Side-chain substitutions in a nanobody against an actinomycete carrier domain-containing protein

The site on this carrier domain-containing protein from Actinomycetes poses a mixed chemical problem. Its helices present nonpolar side chains close to charged and polar ones, beside a proline-rich loop, so a binder must cover the former while leaving the latter paired or exposed to water.

The target sequence is: MPDVMSELRPLVARVARRPVEDITPDSRFSGLGSWGSLAAMRLLAAIEQTYGVQLDLRTYMKVETVGELAGQLSRHVAAGPDPYLAETPARTPNPR

The starting nanobody sequence is: EVQLVESGGGLVQAGGSLRLSCVASGIDSELIAMAWYRQPPGNERDWVATILNSRTRYADSVKGRFTVSRDNAKNTLYLQMNSLEPEDTATYYCWDVLDDIWGQGTLVTVSS

The predicted pose of the binder on its target:
Amino acid sequence: MPDVMSELRPLVARVARRPVEDITPDSRFSGLGSWGSLAAMRLLAAIEQTYGVQLDLRTYMKVETVGELAGQLSRHVAAGPDPYLAETPARTPNPR
Amino acid sequence: EVQLVESGGGLVQAGGSLRLSCVASGIDSELIAMAWYRQPPGNERDWVATILNSRTRYADSVKGRFTVSRDNAKNTLYLQMNSLEPEDTATYYCWDVLDDIWGQGTLVTVSS
């Protein structure tokens, strides 16, 4: 089974502008420099686009650590791609 | 700054194949999460495929015909398009999902 944590680490690192080595399951989002609501929404969009899921925003915003997010996301991935939806991304950005 | 440049578009007959390339350049141009979108003439942009590491996803309309892949040594994203149909006619864009950066697009025209 693919390791969701290993896929999340580079995403979180890029959004937080941190080396990947700084991101562990115990890392708190509040302890990462430059982390605010914009960073959280950028990460959410990337997760939803790349995994083809739509996370509950209230649950997502309450997550404190990267490991907790990996747990939330793993539950969606374990349910399998066919039960989720029509495989359309939850958000479709426009070219600017 | 990151720039994305697509290439490989052109005119092809139905049933044919094309491979599109998207070359990323600039400092910190690591391809982490990337996507292909297409915009048919006179229509809205549609999602085609997404890649994160080895995880790939495809729109139902292209599953089994299109394959997204990546060569990190060359900072290049590919879209292999097989068994092309006239409805695949569109401008194809690559998108860096995390940085919200789009390429300029490459036109694919599939004739019947």

All structures and effects on binding are computational judgments drawn from predicted interfaces, and none is measured. Numbering is sequential along each chain and follows no antibody scheme. Each variant is compared with the working design, the best sequence up to that point, and substitutions are carried forward only where stated.

The first variant has serine in place of Leu98, a CDR3 residue that rests against target Leu11, Arg14 and Ala46 and makes a backbone hydrogen bond to target Arg42. The substitution seems to hurt predicted binding badly. No reliable bound arrangement emerges, probably because a small hydroxyl side chain cannot cover the surface that leucine buries.

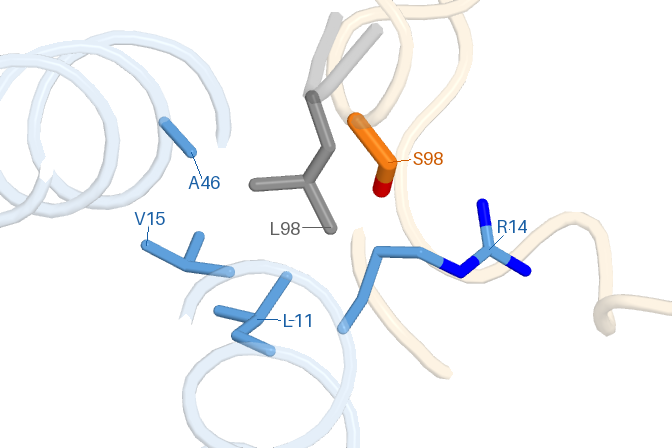
Serine (orange) in place of Leu98 (gray), overlaid on the earlier pose, with target Leu11, Arg14, Val15 and Ala46 (blue). Each close-up shows one of several predicted models, with close polar atoms joined by dashes; a bond that most other predictions lack is treated as absent in the text.

Threonine in place of Leu98 brings a branched side chain to the same contacts. We would expect binding to be far weaker than the working design's. The complex is again uncertain, suggesting that an extra methyl group does not make up for leucine's nonpolar reach.

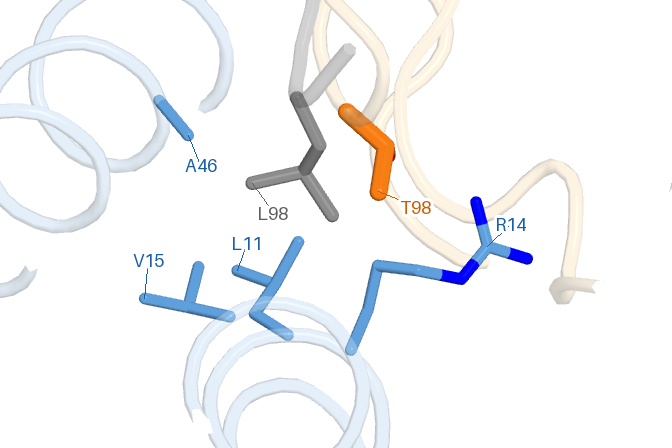
Threonine in place of Leu98, overlaid near target Leu11, Arg14 and Ala46.

The next variant combines isoleucine in place of Glu30, glycine in place of Asn53 and asparagine in place of Asp99. The Glu30 backbone hydrogen-bonds to target Arg14, Asn53 grazes target Ser6 and Glu7, and Asp99 forms salt bridges with target Arg14 and Arg42. Predicted affinity is much lower, and the binder cannot be placed with confidence. Losing the charge of Asp99 is a plausible cause, although it is not isolated.

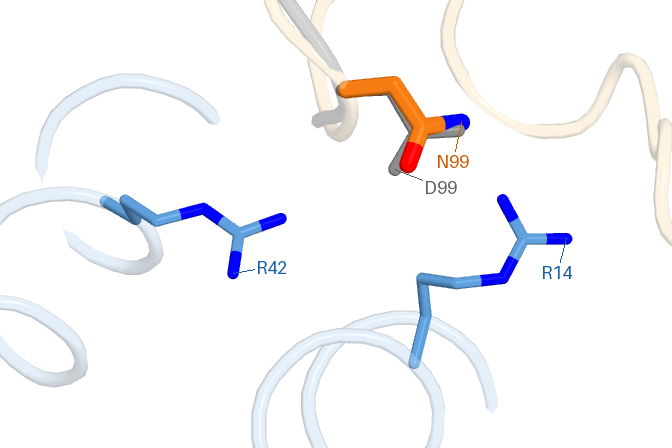
Asparagine in place of Asp99, overlaid near target Arg14 and Arg42.

Glycine in place of Glu30 removes the side chain from the CDR1 residue whose backbone meets target Arg14. Once it is introduced, the nanobody is predicted to be neither a tighter nor a weaker binder, and Glu30 stays. The hydrogen bond persists and binder Arg45 gains contact with target Thr92, so the glutamate side chain appears dispensable.

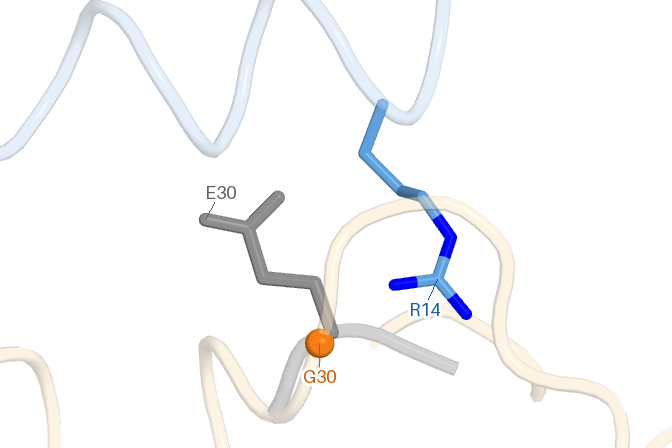
Glycine in place of Glu30, with target Arg14.

Tryptophan in place of Arg57 alters a CDR2 residue that hydrogen-bonds to the backbone of target Gln49 and Thr50 and lies against target Tyr51 and Gly52. This sequence is computed to bind far more loosely, with no dependable pose. A rigid indole with one donor probably cannot reproduce arginine's bonds to the backbone carbonyls at this helix end.

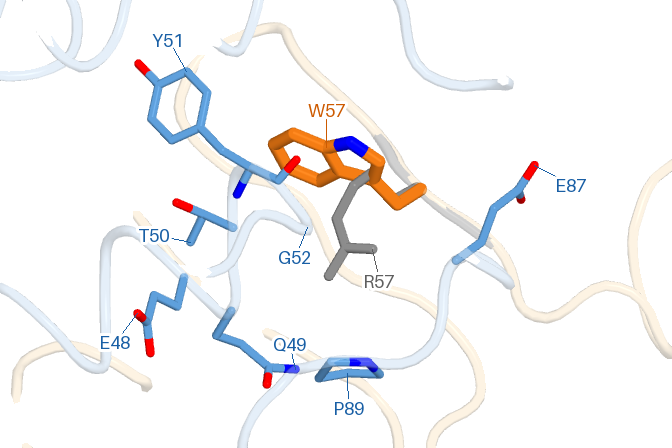
Tryptophan in place of Arg57, overlaid near target Gln49, Thr50, Tyr51 and Gly52.

Another variant carries valine in place of Ile32, aspartate in place of Ala33 and arginine in place of Leu52. On the target, Ile32 contacts Pro10, Leu11 and Arg14, Ala33 just reaches Leu11 and Thr50, and Leu52 covers Glu7, Leu11, Thr50 and Tyr51. The set seems to hurt modelled binding severely and leaves the complex undefined. Two new charges near target Leu11 may be costly to bury, but no single substitution can be blamed.

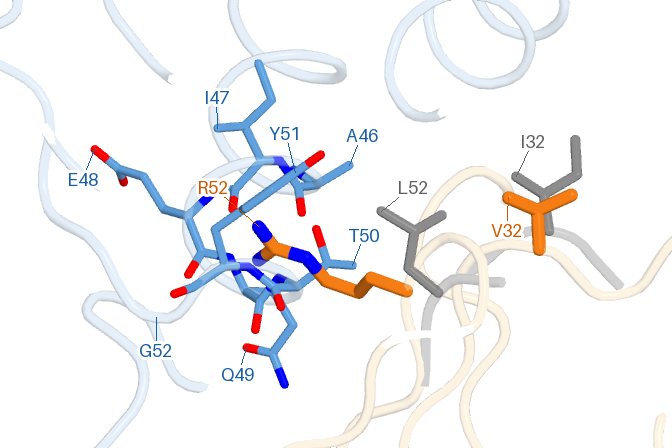
Arginine in place of Leu52 and valine in place of Ile32, overlaid near target Ala46 through Gly52.

Glycine in place of Asn53, which only brushes target Ser6 and Glu7, is now tested alone. We would expect stronger binding, and this variant becomes the working design. Gly53 has no steady target contact, and binder Arg57 loses its bond to the target Thr50 backbone, so contacts do not explain the gain. Glycine may ease the CDR2 turn. The earlier triple variant's loss now seems to stem from position 30 or 99.

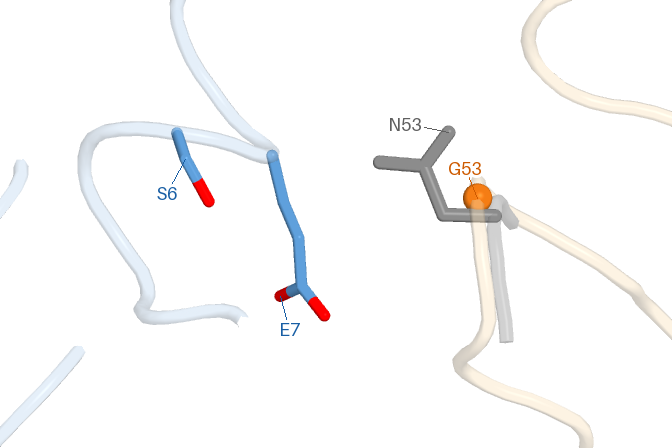
Glycine in place of Asn53, with target Ser6 and Glu7.

Leucine in place of Ala33 enlarges a CDR1 side chain that scarcely meets target Leu11 and Thr50. Predicted affinity is higher, and the substitution is kept. Leu33 sits against target Leu11, Ala46 and Thr50, probably filling nonpolar space that alanine leaves open. Binder Arg57 regains its lost hydrogen bond, while binder Ile32, Thr50 and Leu52 give up some packing.

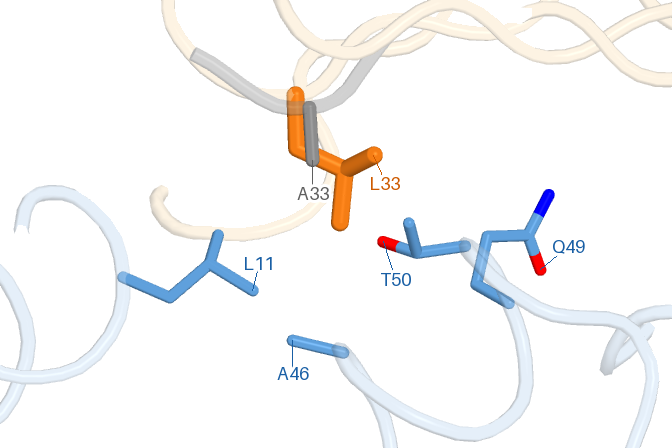
Leucine in place of Ala33, with target Leu11, Ala46, Gln49 and Thr50.

Asparagine in place of Arg55 changes a CDR2 residue that forms a salt bridge with target Glu7 and leans on target Tyr51. With this substitution the nanobody is predicted to become a weaker binder. Asn55 still touches Glu7 and hydrogen-bonds to it, and binder Tyr37 gains a bond to target Gln49. These apparently do not repay the lost charge pair and Tyr51 contact.

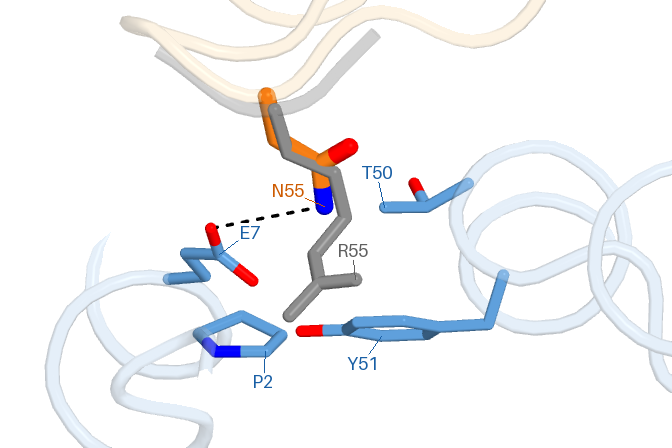
Asparagine in place of Arg55, with target Glu7, Thr50 and Tyr51.

Glycine in place of Asp28, leucine in place of Ile32 and glutamate in place of Ser54 come together. Of the old residues, only Ile32 steadily touches the target, now just at Arg14. The sequence is computed to bind more tightly, and all three substitutions are carried forward. Leu32 reaches target Pro10, Leu11 and Arg14, while Gly28 and Glu54 make no lasting contact. Elsewhere, binder Leu98 picks up target Ala46, binder Leu52 leaves target Glu7, and binder Asp60 no longer lies near the like charge of target Glu87. A better fit at position 32 is plausible, but its share cannot be separated.

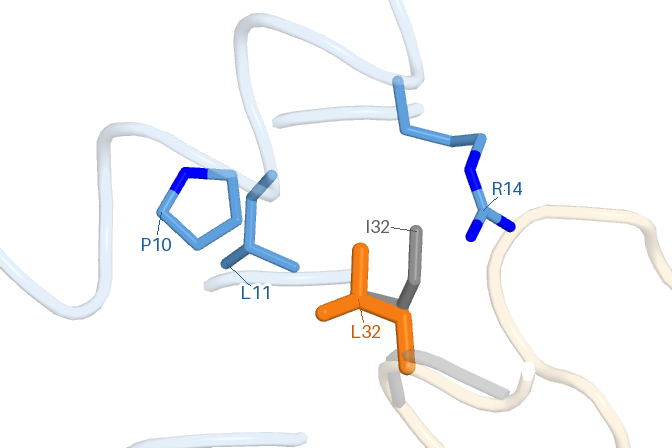
Leucine in place of Ile32, with target Pro10, Leu11 and Arg14.

Histidine in place of Tyr58 affects a CDR2 position with no steady target contact. It seems neutral for predicted binding and is not adopted. Histidine does not engage the target either, which probably explains the indifference.

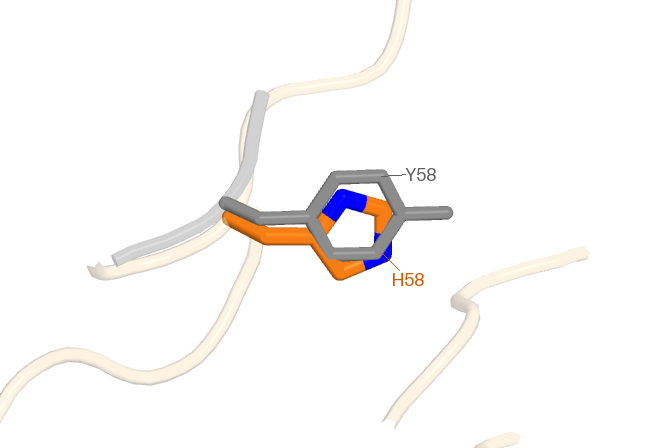
Histidine in place of Tyr58, with no target residue close enough to draw.

Phenylalanine in place of Leu32 puts a ring where leucine meets target Pro10, Leu11 and Arg14. We would expect much weaker binding than the working design's. Phe32 retains only Arg14, and binder Leu98 loses its backbone bond to target Arg42, although other residues gain contacts with target Gln49 and Ala45. The ring seems too bulky to sit as leucine does.

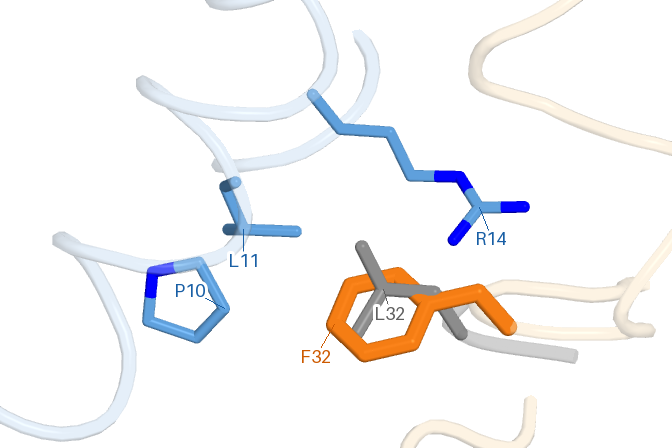
Phenylalanine in place of Leu32, with target Pro10, Leu11 and Arg14.

Phenylalanine in place of Leu33 makes the same exchange at the residue touching target Leu11 and Ala46. Computed affinity is far lower, and no trustworthy complex results. The space between these target helices is probably too confined for a flat, rigid ring.

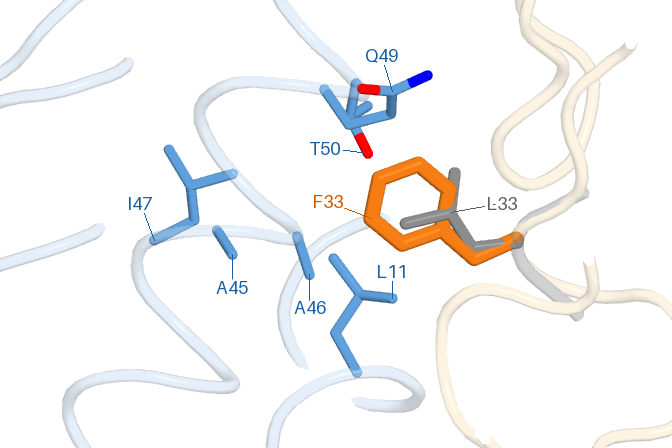
Phenylalanine in place of Leu33, overlaid near target Leu11, Ala46 and Thr50.

Arginine in place of Leu98 returns to the contact with target Leu11, Arg14 and Ala46. Once it is introduced, the nanobody is predicted to be a much weaker binder with no settled position. Arginine has the length that serine and threonine lack, but likely puts positive charge on a nonpolar patch flanked by target Arg14 and Arg42.

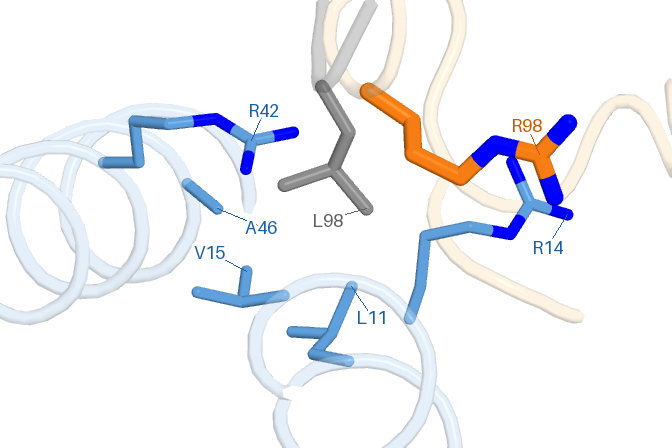
Arginine in place of Leu98, overlaid near target Leu11, Arg14, Arg42 and Ala46.

Methionine in place of Leu33 offers an unbranched nonpolar chain where leucine contacts target Leu11 and Ala46. This sequence is modelled to bind far more loosely. No reliable contacts are available to explain why, but leucine's branched shape may matter as well as its hydrophobicity.

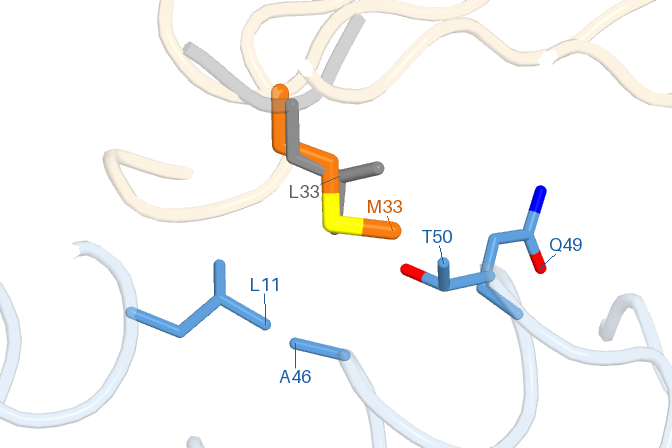
Methionine in place of Leu33, with target Leu11, Ala46, Gln49 and Thr50.

A further variant has tryptophan in place of Leu32, tyrosine in place of Arg57 and leucine in place of Trp95. Leu32 covers target Pro10, Leu11 and Arg14, Arg57 bonds to the target backbone at Gln49 and Thr50, and Trp95 lies against target Pro93. The combination seems to hurt predicted binding greatly, leaving the pose unresolved. This agrees with the earlier aromatic substitutions at 32 and 57, while the effect at 95 remains unknown.

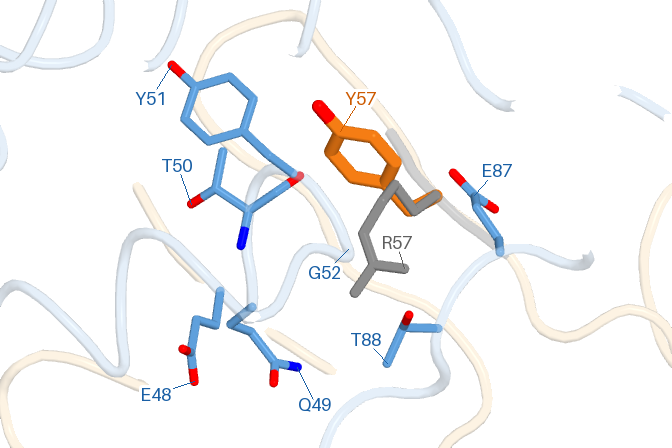
Tyrosine in place of Arg57, overlaid near target Gln49, Thr50, Tyr51 and Gly52.

Isoleucine in place of Leu32 is next combined with tyrosine in place of both Arg55 and Arg57. Leu32 and Arg57 have the contacts just described, and Arg55 pairs with target Glu7 while touching target Thr50 and Tyr51. We would expect far weaker binding, and the binder's placement is uncertain. Losing both arginines' polar interactions is a likely cause, though isoleucine may contribute.

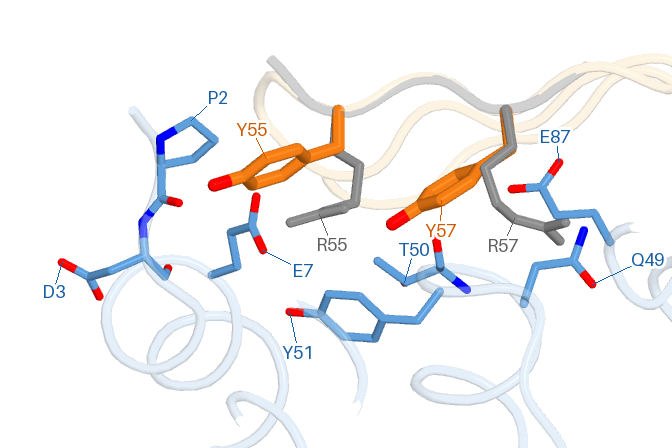
Tyrosines in place of Arg55 and Arg57, overlaid near target Glu7, Gln49, Thr50 and Tyr51.

Alanine in place of Leu33 restores the starting residue where leucine meets target Leu11 and Ala46. Predicted affinity is much lower than the working design's. Ala33 only skims target Leu11 and Thr50, and binder Leu32 also loses Leu11. Framework contacts with target Ala90 and Arg91 disappear, and binder Asp60 again nears target Glu87. Leu33 therefore appears to help seat the wider interface.

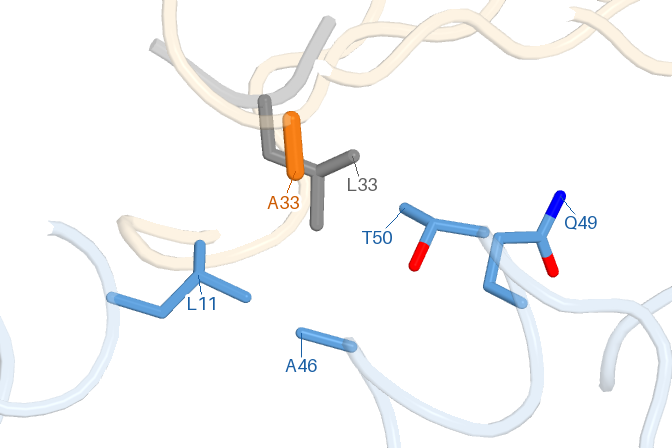
Alanine in place of Leu33, with target Leu11, Ala46, Gln49 and Thr50.

Lysine in place of Leu33 sets a long, charged side chain at the same Leu11 and Ala46 contact on the target. With it, the nanobody is predicted to become a far weaker binder, lacking a credible bound pose. Burying an unpaired amine here is probably too costly.

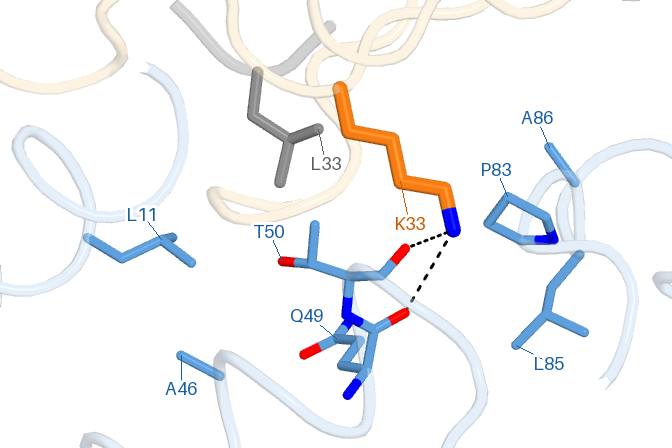
Lysine in place of Leu33, overlaid near target Leu11, Ala46, Gln49 and Thr50.

The best design overall carries Gly28, Leu32, Leu33, Gly53 and Glu54. Its interface is confidently modelled, and it is predicted to bind far better than the starting nanobody.

Its sequence is: EVQLVESGGGLVQAGGSLRLSCVASGIGSELLLMAWYRQPPGNERDWVATILGERTRYADSVKGRFTVSRDNAKNTLYLQMNSLEPEDTATYYCWDVLDDIWGQGTLVTVSS

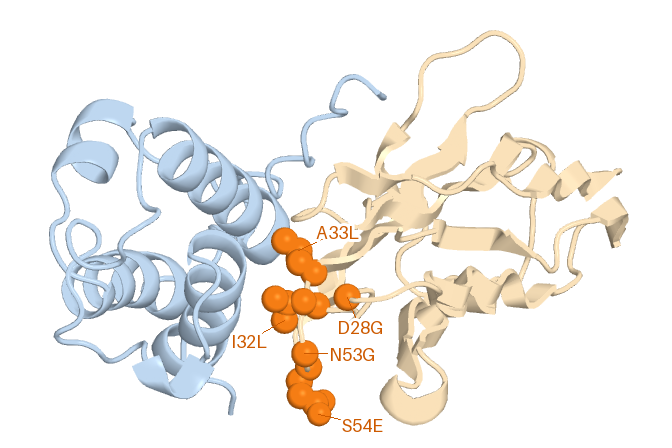
The whole final complex, with the target pale blue, the binder pale orange and side chains that differ from the start as orange spheres.

For this target, the predictions favor leucines at binder positions 32, 33 and 98, gathered with binder Leu52 around target Leu11. At the rim they favor binder Arg55 pairing with target Glu7, binder Arg57 bonding to the target backbone at Gln49 and Thr50, and probably binder Asp99 beside target Arg14. Glycine is preferred to asparagine at binder position 53, while 30 tolerates glycine and 58 histidine. Binder Tyr37, Trp47, Trp95 and Trp102 line the target's proline-rich loop, although none is tested alone. The predictions argue against polar or charged residues at 98, aromatic rings at 32, 33 or 57, and loss of the charge at 55. Position 33 appears to need leucine's particular shape, since smaller, unbranched and charged replacements all fare much worse.